# An antibody interface on a YolD-like protein

The target, a YolD-like protein from Paenibacillus: MQLIEEAIFESYQERHSVTLTVFNPFDDEEIKGVVAAIDRQSRRVKLVRGEEDYCWIQIEEIINASI

The starting antibody Fv: VH: EVQLQQSGPELVKPGASVKMSCKASGYTFTDHVMHWVKQKPGQGLEWIGFISPRDDYIKYNEKFKGKATLTSDKSSSTAYMELSSLTSKDSAVYYCARQQKGGEGLDYWGQGTTLTVSS VL: DVLMTQTPLSLPVSLGDQASISCRSSQSLVAFDDNNYLEWYLQKPGQSPKLLIYKASNRFSGVPDRFSGSGSGTDFTLKISRVEAEDLGVYYCFQNVLEPGTFGGGTKLEIK

In silico complex, binder last:
């Protein structure tokens, strides 16, 4: 979705936090952090919440993004 | 008008720490990332890291982890860098520089803070 | 770390000459938005660096149009169509799309 991509890109460029809603068949998860990297080949984004506190999220699993 | 006013020159002994400041004015402090850059006399530029004041998101060049500590104070629109365990290798001019919105680039720079570490 | 290699290290010119400065990165600087995130800075003697070019080819506000940036991927060029005395100093390329941020080693533009 255009709005999801825009929020991810804004977080990446401006180094501001974004809240991602990530699909889970049982209970969707909200994860807040700064997008530190976007890996186009693996189709994933790196979301950082602190020193060594990060996760990689597959782009197709992101169902909402808000700043 | 955007201005970054850095604190004055420092003359310190080896082993000490120093905390230098970069006071921002003329823009919304929390809208822009602040970078720090080192330049040894007669040498090139070396990126130290940045702080995003909105979220206190900080990234260090690995070479400066444990040497530099970046902080900010939103209420005074001031970014700080502390350098610890100083040696003569830390003698340099240190710049703060603001990141441009939308299209990256360090669009405004402070005047630099000269640090001299001498025995 | 992304290595930024500038050539030449020193570029002697006469006023009014065209000057060309190269920056080569060890990895592509193309982001997911297809922009090339390469910046050029000029540091005049005794001054802080000043932004000239961002995103490879965009002139920063107030930069004269005799400065132009070009290139993509790993190869970038800064051109000065007619060098003036105020253009003398050290030019640096910089990237921070692939952290950590890295500067090139600098190119000194000086009078023959």
């Amino acid at each position: 979705m255009q709005l999801i991509e825009e929020a991810i890109f804004e977080s990446y460029q401006e180094r501001h936090s974004v809240t991602l809603t990530v699909f889970n068949p049982f209970d969707d998860e909200e994860i807040k952090g700064v997008v530190a990297a976007i890996d186009r080949q693996s189709r994933r984004v790196k979301l950082v919440r602190g020193e060594e506190d990060y996760c990689w999220i597959q782009i197709e699993e992101i169902i909402n993004a808000s700043i | 008008e955007v201005q970054l006013q850095q604190s004055g020159p420092e003359l310190v002994k080896p082993g000490a720490s120093v905390k230098m400041s970069c006071k921002a004015s003329g823009y919304t402090f929390t809208d822009h990332v602040m970078h720090w850059v080192k330049q040894k006399p007669g040498q090139g530029l070396e990126w130290i890291g940045f702080i995003s004041p909105r979220d206190d998101y900080i990234k260090y060049n690995e070479k400066f982890k444990g040497k530099a500590t970046l902080t900010s104070d939103k209420s005074s629109s001031t970014a700080y860098m502390e350098l610890s365990s100083l040696t003569s290798k830390d003698s340099a001019v240190y710049y703060c520089a603001r990141q441009q919105k939308g299209g990256e680039g360090l669009d405004y720079w402070g005047q630099g803070t000269t640090l001299t570490v001498s025995s | 770390d992304v290595l930024m290699t500038q050539t030449p290290l020193s570029l002697p010119v006469s006023l009014g000459d065209q000057a060309s400065i190269s920056c080569r990165s060890s990895q592509s600087l193309v982001a997911f938005d297809d922009n090339n995130y390469l910046e050029w800075y000029l540091q005049k003697p005794g001054q802080s660096p000043k932004l000239l070019i961002y995103k490879a080819s965009n002139r920063f506000s107030g930069v004269p149009d005799r400065f132009s940036g070009s290139g993509s991927g790993t190869d970038f060029t800064l051109k000065i169509s007619r060098v003036e005395a105020e253009d003398l100093g050290v030019y640096y390329c910089f990237q921070n799309v692939l952290e950590p941020g890295t500067f090139g080693g600098g190119t000194k533009l000086e009078i023959k």

The site spanned helical residues Phe9, Tyr12, Gln13 and Glu14, the loop from Arg15 to Ser17, and a strand surface including Val34, Ala36, Ile38, Lys46 and Val48, with Arg40 on another loop. Antibody residues are labelled HC (heavy chain) or LC (light chain) and numbered sequentially along each chain; unlabelled residues belong to the target. All structures and effects on binding here are a model's predictions, plausible but unmeasured.

At the start, HC Val33, HC Phe50, HC Ser52 and HC Tyr57 gathered around Arg15, which formed a salt bridge with LC Glu99. CDR-H3 met Gln13 and Glu14, while CDR-L1 covered Phe9, Ile38 and Arg40. Each round was built on, and compared with, the best design so far.

## CDR-H2 and the light-chain loops

Round 1 tried HC Asp55→Asn + HC Tyr57→Arg + LC Tyr37→Trp, and predicted binding was reduced. In CDR-H2, HC Asp55 had hydrogen-bonded to Ser17, and HC Tyr57 had lain against Arg15, Val34 and Val48; in CDR-L1, LC Tyr37 had hydrogen-bonded to Gln13. The variant could not be placed reliably, so its contacts were unknown. An arginine beside Arg15 might have been repelled, but that was only one candidate cause.

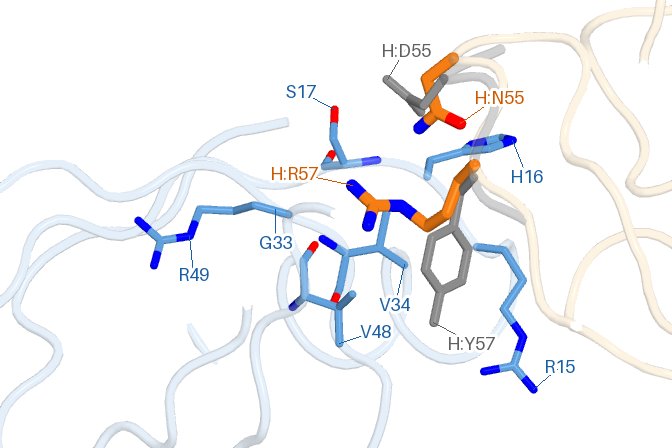
HC Tyr57→Arg and HC Asp55→Asn on the earlier pose near Arg15, Ser17, Val34 and Val48, with old side chains gray, new ones orange and target residues blue. In every panel, a dashed line is a polar contact in that particular model; the description keeps to bonds found in a majority of the models.

In round 2, HC Ser52→Arg + LC Phe32→Arg reduced predicted binding. HC Ser52 had hydrogen-bonded to the Arg15 backbone, and LC Phe32 had covered Phe9, Ile38 and Arg40. No dependable pose emerged. Both substitutions put positive charge where a target arginine had been close, plausibly a poor match.

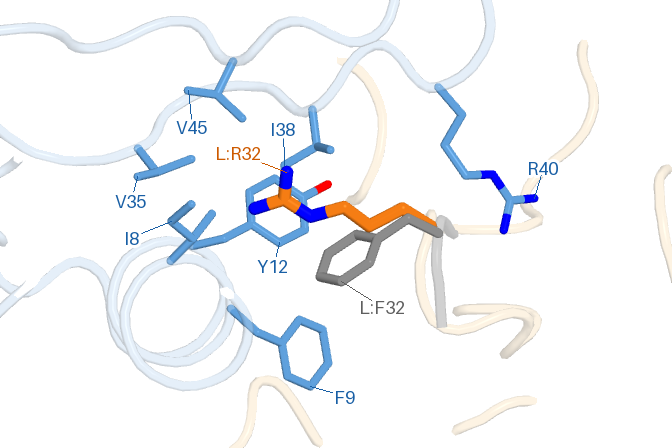
LC Phe32→Arg on the earlier pose, near Phe9, Ile38 and Arg40.

Round 3 combined LC Phe32→Ile + LC Leu98→Phe + LC Pro100→Glu, and predicted binding improved greatly. The branched, nonpolar LC Ile32 still met Phe9, Ile38 and Arg40, although the backbone hydrogen bond from that position to Arg40 was gone. In CDR-L3, LC Phe98 gained a backbone hydrogen bond with Arg15, while position 100 remained without a stable contact. Between them, LC Glu99 moved its salt bridge from Arg15 to Lys46 and settled against Ala36, suggesting that the loop had rearranged. All three substitutions were carried forward, with the credit undivided.

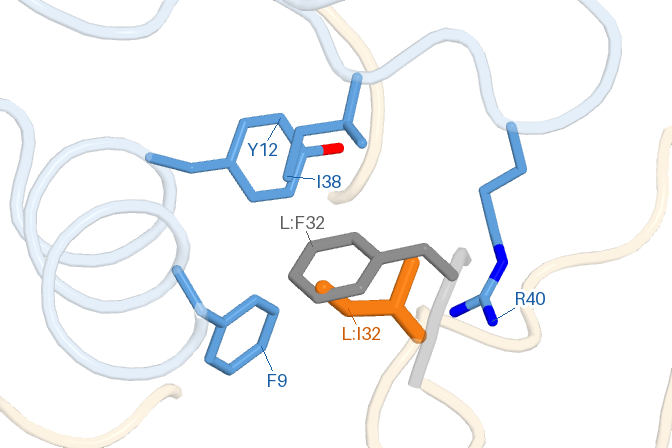
LC Phe32→Ile beside Phe9, Tyr12, Ile38 and Arg40.

With HC Asp55→Leu + HC Tyr57→Phe + LC Phe98→Leu, round 4 greatly reduced predicted binding. The complex was too uncertain to inspect. Leucine's side chain could not reproduce the hydrogen bonding of HC Asp55 to Ser17, phenylalanine lacked the tyrosine hydroxyl, and the LC reversion may have disturbed the new backbone bond to Arg15.

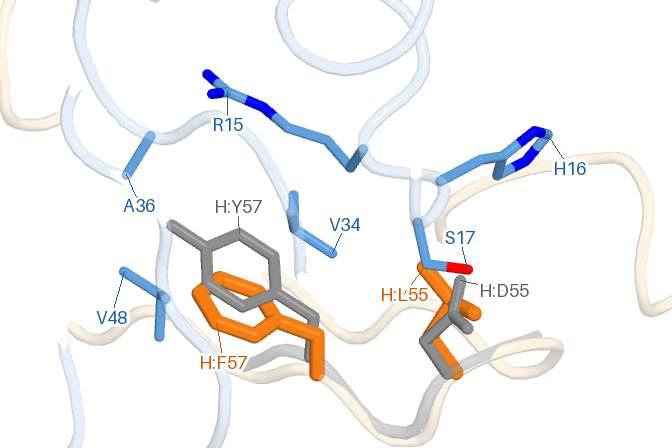
HC Asp55→Leu and HC Tyr57→Phe on the earlier pose, near Arg15, Ser17, Val34 and Val48.

Round 5 tested HC Tyr57→Leu + LC Asp33→Leu + LC Glu99→Tyr, and predicted binding was sharply reduced. The substitutions removed the ring over Arg15, Val34 and Val48, changed a neighbour of Phe9, and took away the charge paired with Lys46. Without a trustworthy pose, their effects could not be separated.

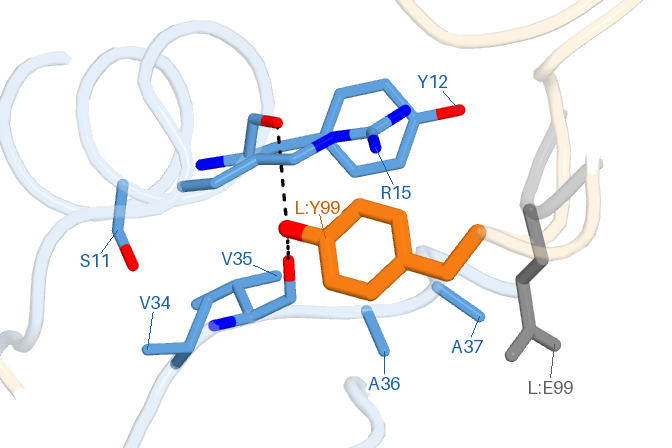
LC Glu99→Tyr near Tyr12, Arg15, Val34 and Ala36.

In round 6, HC Ser52→Asn + HC Asp55→Glu greatly reduced predicted binding. HC Asn52 preserved the hydrogen bond to the Arg15 backbone, and HC Glu55 still bonded to Ser17. However, the longer glutamate also reached His16, while HC Arg54 lost its hold on that histidine. One reading is that the extra methylene displaced a useful neighbour.

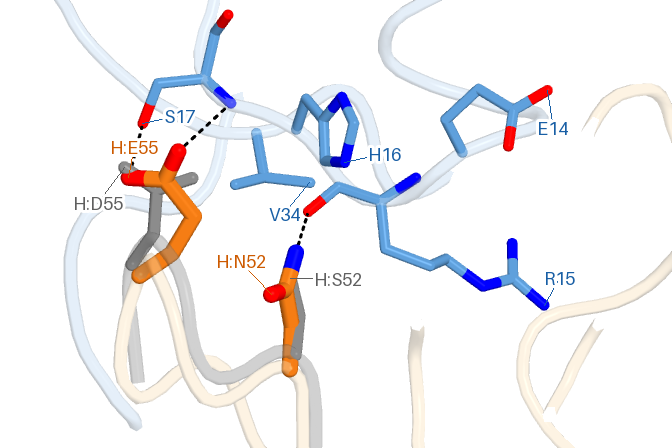
HC Asp55→Glu and HC Ser52→Asn beside Arg15, His16 and Ser17.

## CDR-H3 and the surrounding loops

Round 7 introduced HC Asp31→Trp + HC Gly103→Pro, and predicted binding was much reduced. The backbone of HC Asp31, in CDR-H1, had hydrogen-bonded to His16, while HC Gly103 had only grazed Gln13 and Glu14. The model found no convincing arrangement. Tryptophan's bulk or proline's restriction of the CDR-H3 backbone could have been responsible.

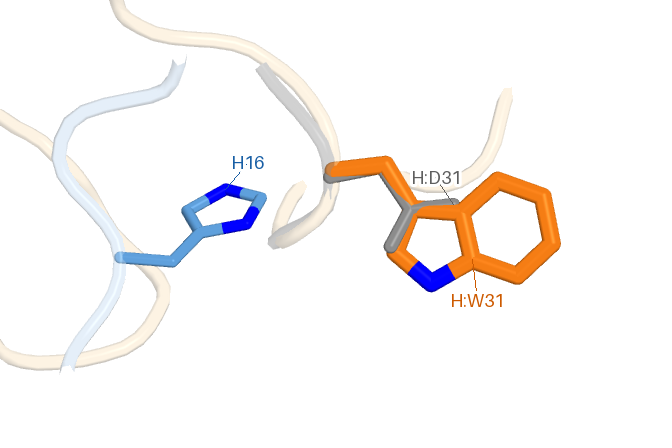
HC Asp31→Trp on the earlier pose, near His16.

Round 8 made the single substitution HC Glu104→Lys, which improved predicted binding. Neither side chain at this CDR-H3 position kept a persistent contact with the target, so contacts did not explain the gain. The target is acidic overall, and the charge reversal may have helped at a distance. HC Lys104 joined the best design so far.

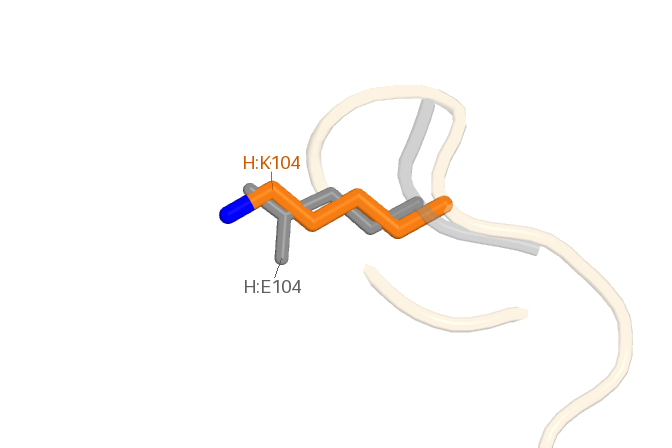
HC Glu104→Lys, with no target residue close enough to draw.

Round 9, HC Gly103→Ser + LC Ile32→Ser + LC Val97→Leu, reduced predicted binding substantially. HC Ser103 skimmed Gln13 as glycine had. LC Ser32 kept Ile38 and made a backbone hydrogen bond to Arg40, but no longer covered Phe9 or Arg40. LC Leu97 lacked valine's backbone bond to Tyr12, and LC Phe98 lost its bond to Arg15. New hydrogen bonding, including HC Gly102 to Gln13, apparently could not offset the thinner nonpolar cover and loosened CDR-L3.

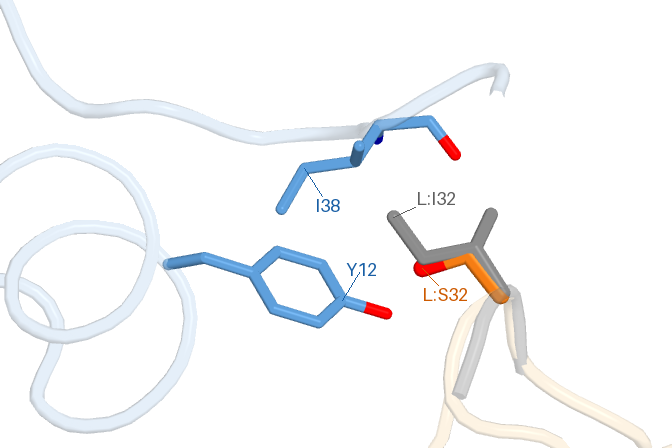
LC Ile32→Ser near Tyr12 and Ile38, with the old binder laid onto the new pose.

For round 10 the substitutions were HC Val33→Phe + HC Ser52→Leu + LC Asn96→Val, and predicted binding was greatly reduced. All three positions had bordered Arg15, LC Asn96 only lightly. The variant's placement was unreliable, but larger HC side chains may have crowded the arginine, and leucine offered no polar group for its backbone.

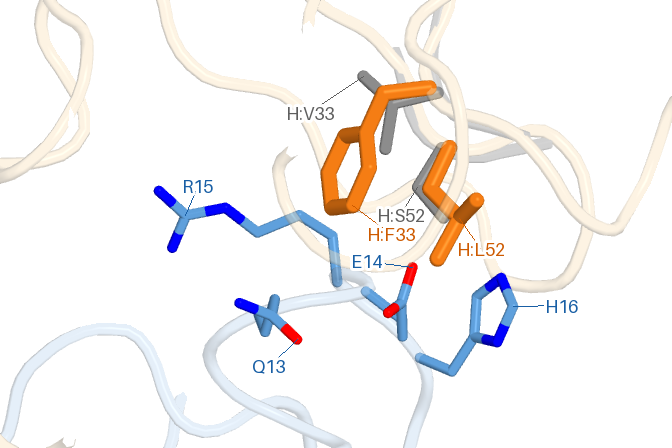
HC Val33→Phe and HC Ser52→Leu on the earlier pose, near Glu14, Arg15 and His16.

Round 11 reverted one position, LC Glu100→Pro, and predicted binding was strongly reduced. The glutamate had made no lasting target contact, yet without it no credible pose was found. Proline here may have prevented the CDR-L3 shape that presented LC Phe98 and LC Glu99. This suggested that the position had contributed in round 3, and showed how a residue could matter without touching the target.

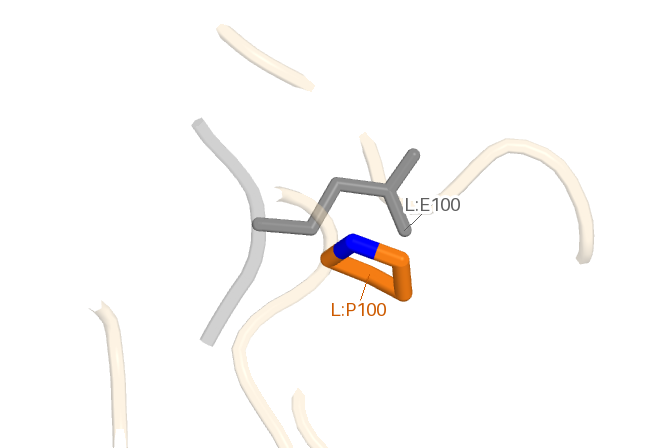
LC Glu100→Pro on the earlier pose, with no target residue within drawing range.

## The helix face

In round 12, HC Lys101→Asn + LC Asp33→Met + LC Tyr37→Trp reduced predicted binding. HC Asn101 still lay against Glu14, though without lysine's complementary charge, and LC Met33 still touched Phe9. LC Trp37 spread across Phe9, Tyr12 and Gln13 but gave up tyrosine's hydrogen bond to Gln13. The LC Phe98 bond to Arg15 also disappeared. Broader contact seemed a poor exchange for these polar interactions.

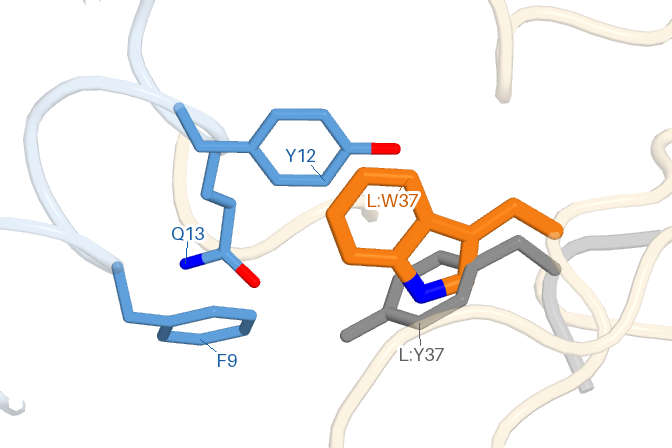
LC Tyr37→Trp against Phe9, Tyr12 and Gln13.

Round 13 tried HC Arg54→Ile + HC Gly103→Tyr + LC Val97→Trp, and predicted binding was reduced by a wide margin. HC Ile54 touched His16 without hydrogen-bonding to it. HC Tyr103 leaned on Gln13, and LC Trp97 covered Phe9, Tyr12 and Gln13 while retaining the backbone bond to Tyr12. Meanwhile HC Lys101 lost Glu14, LC Ile32 lost Ile38, and LC Tyr37 lost its bond to Gln13. The large rings may have wedged neighbouring loops away.

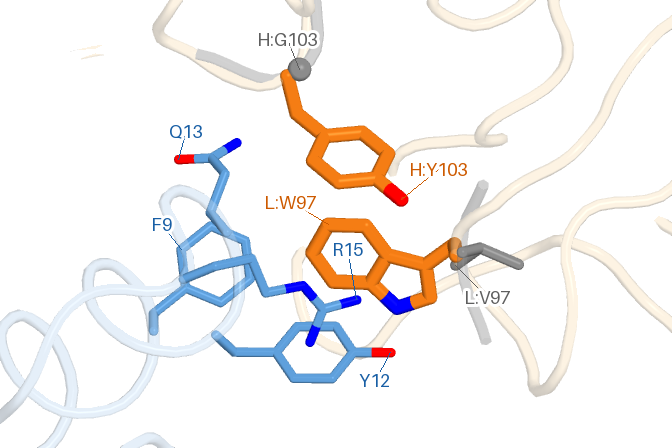
LC Val97→Trp and HC Gly103→Tyr near Phe9, Tyr12, Gln13 and Arg15.

## Around Arg15 and His16

Round 14 changed only HC Tyr57→Gln, which greatly reduced predicted binding. Glutamine kept Val34 but reached neither Arg15 nor Val48. HC Ser52 also drew back from the Arg15 side chain, while HC Asp55 came to touch His16. A flexible amide seemed unable to replace a flat ring, which can lie against both an arginine and nonpolar side chains.

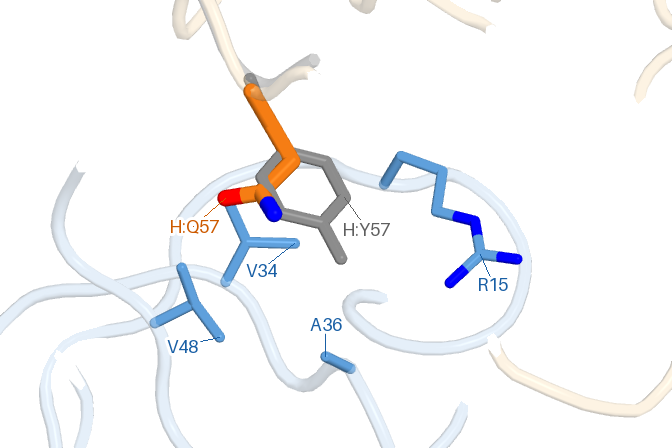
HC Tyr57→Gln near Arg15, Val34, Ala36 and Val48.

In round 15, HC Thr30→Asn + HC Asp31→Tyr brought a large reduction in predicted binding. Both CDR-H1 positions only brushed His16, before and after. Elsewhere HC Asp55 gained contact with His16, and Arg15 traded its hydrogen bond with the LC Phe98 backbone for one with LC Asn96. These modest shifts did not clearly account for the size of the loss.

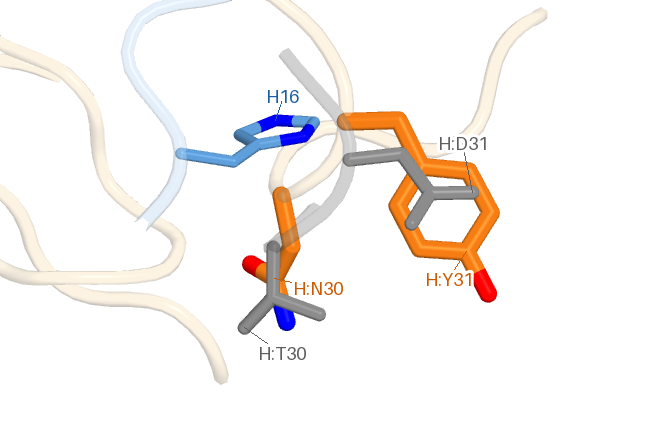
HC Asp31→Tyr and HC Thr30→Asn beside His16.

Round 16 tested HC Tyr57→Met alone, and predicted binding was reduced, though less than with glutamine. Methionine likewise retained only Val34. Its nonpolar character probably suited the valine surface better than an amide did, but it did not span from Arg15 to Val48 as tyrosine had.

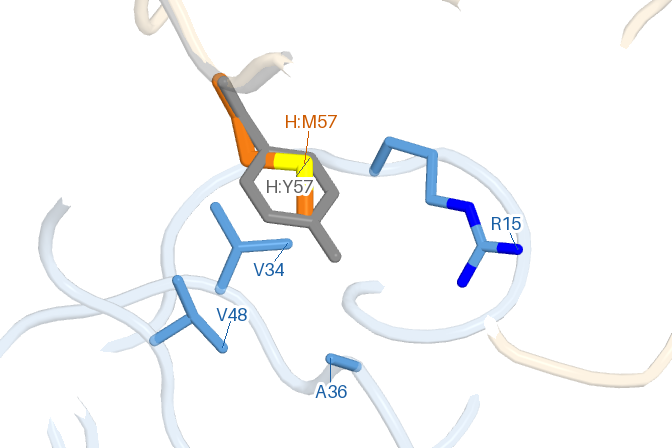
HC Tyr57→Met near Arg15, Val34, Ala36 and Val48.

Round 17 paired HC Ser52→Asn + LC Gly101→Pro, and predicted binding improved. HC Asn52 hydrogen-bonded to the backbone of Glu14 as well as Arg15, and LC Pro101 came lightly against Arg15. HC Gln99 and LC Asn96 gained hydrogen bonds to Arg15, and LC Ala31 met Phe9, while close packing of HC Val33 with Arg15 and HC Asp55 with Ser17 lapsed. Proline may have steadied CDR-L3, although neither substitution was tested alone. Both were kept. That asparagine was accommodated here cast suspicion on HC Glu55 in round 6.

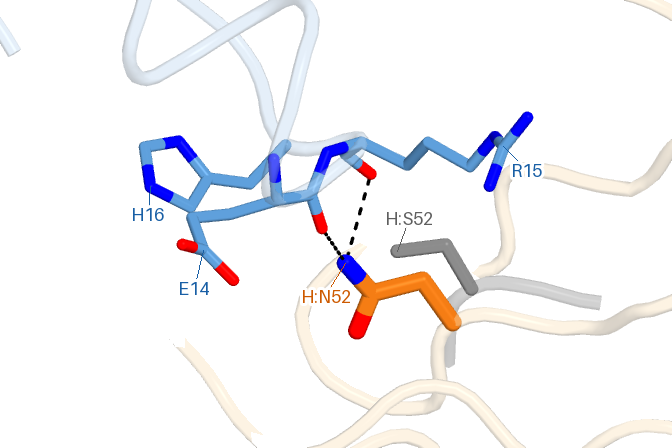
HC Ser52→Asn beside Glu14, Arg15 and His16.

## The whole interface

The round 17 design was the best overall, with a confidently modelled interface and predicted binding greatly improved over the start. It carried HC Ser52→Asn + HC Glu104→Lys + LC Phe32→Ile + LC Leu98→Phe + LC Pro100→Glu + LC Gly101→Pro.

Its sequence: VH: EVQLQQSGPELVKPGASVKMSCKASGYTFTDHVMHWVKQKPGQGLEWIGFINPRDDYIKYNEKFKGKATLTSDKSSSTAYMELSSLTSKDSAVYYCARQQKGGKGLDYWGQGTTLTVSS VL: DVLMTQTPLSLPVSLGDQASISCRSSQSLVAIDDNNYLEWYLQKPGQSPKLLIYKASNRFSGVPDRFSGSGSGTDFTLKISRVEAEDLGVYYCFQNVFEEPTFGGGTKLEIK

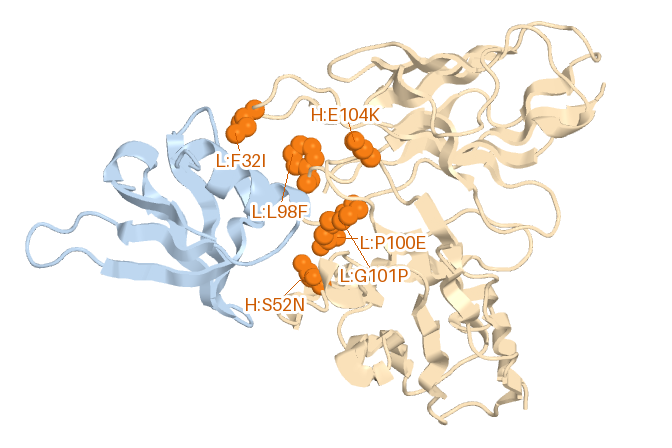
The final complex, with the target pale blue, the binder pale orange and side chains changed from the start as orange spheres.

The predictions favor a binder built around Arg15, with aromatic cover from HC Phe50 and HC Tyr57 and hydrogen bonds from HC Asn52, HC Gln99, LC Asn96 and the LC Phe98 backbone. Tyrosine at HC 57, bridging to Val34 and Val48, has direct support from single substitutions. So do lysine over glutamate at HC 104 and glutamate over proline at LC 100, both apparently acting indirectly.

With less certainty, the predictions favor a short acid at HC 55 for Ser17, arginine at HC 54 for His16, and lysine at HC 101 beside Glu14. On the light chain, they favor a nonpolar side chain at LC 32 for Phe9 and Ile38, tyrosine at LC 37 for Gln13, compact valine at LC 97 beside Tyr12, and an acid at LC 99 for Lys46. Judging from combined substitutions, they disfavor added positive charge near Arg15 or Arg40, large rings at HC 31, HC 33 or LC 97, and replacing glycine at HC 103.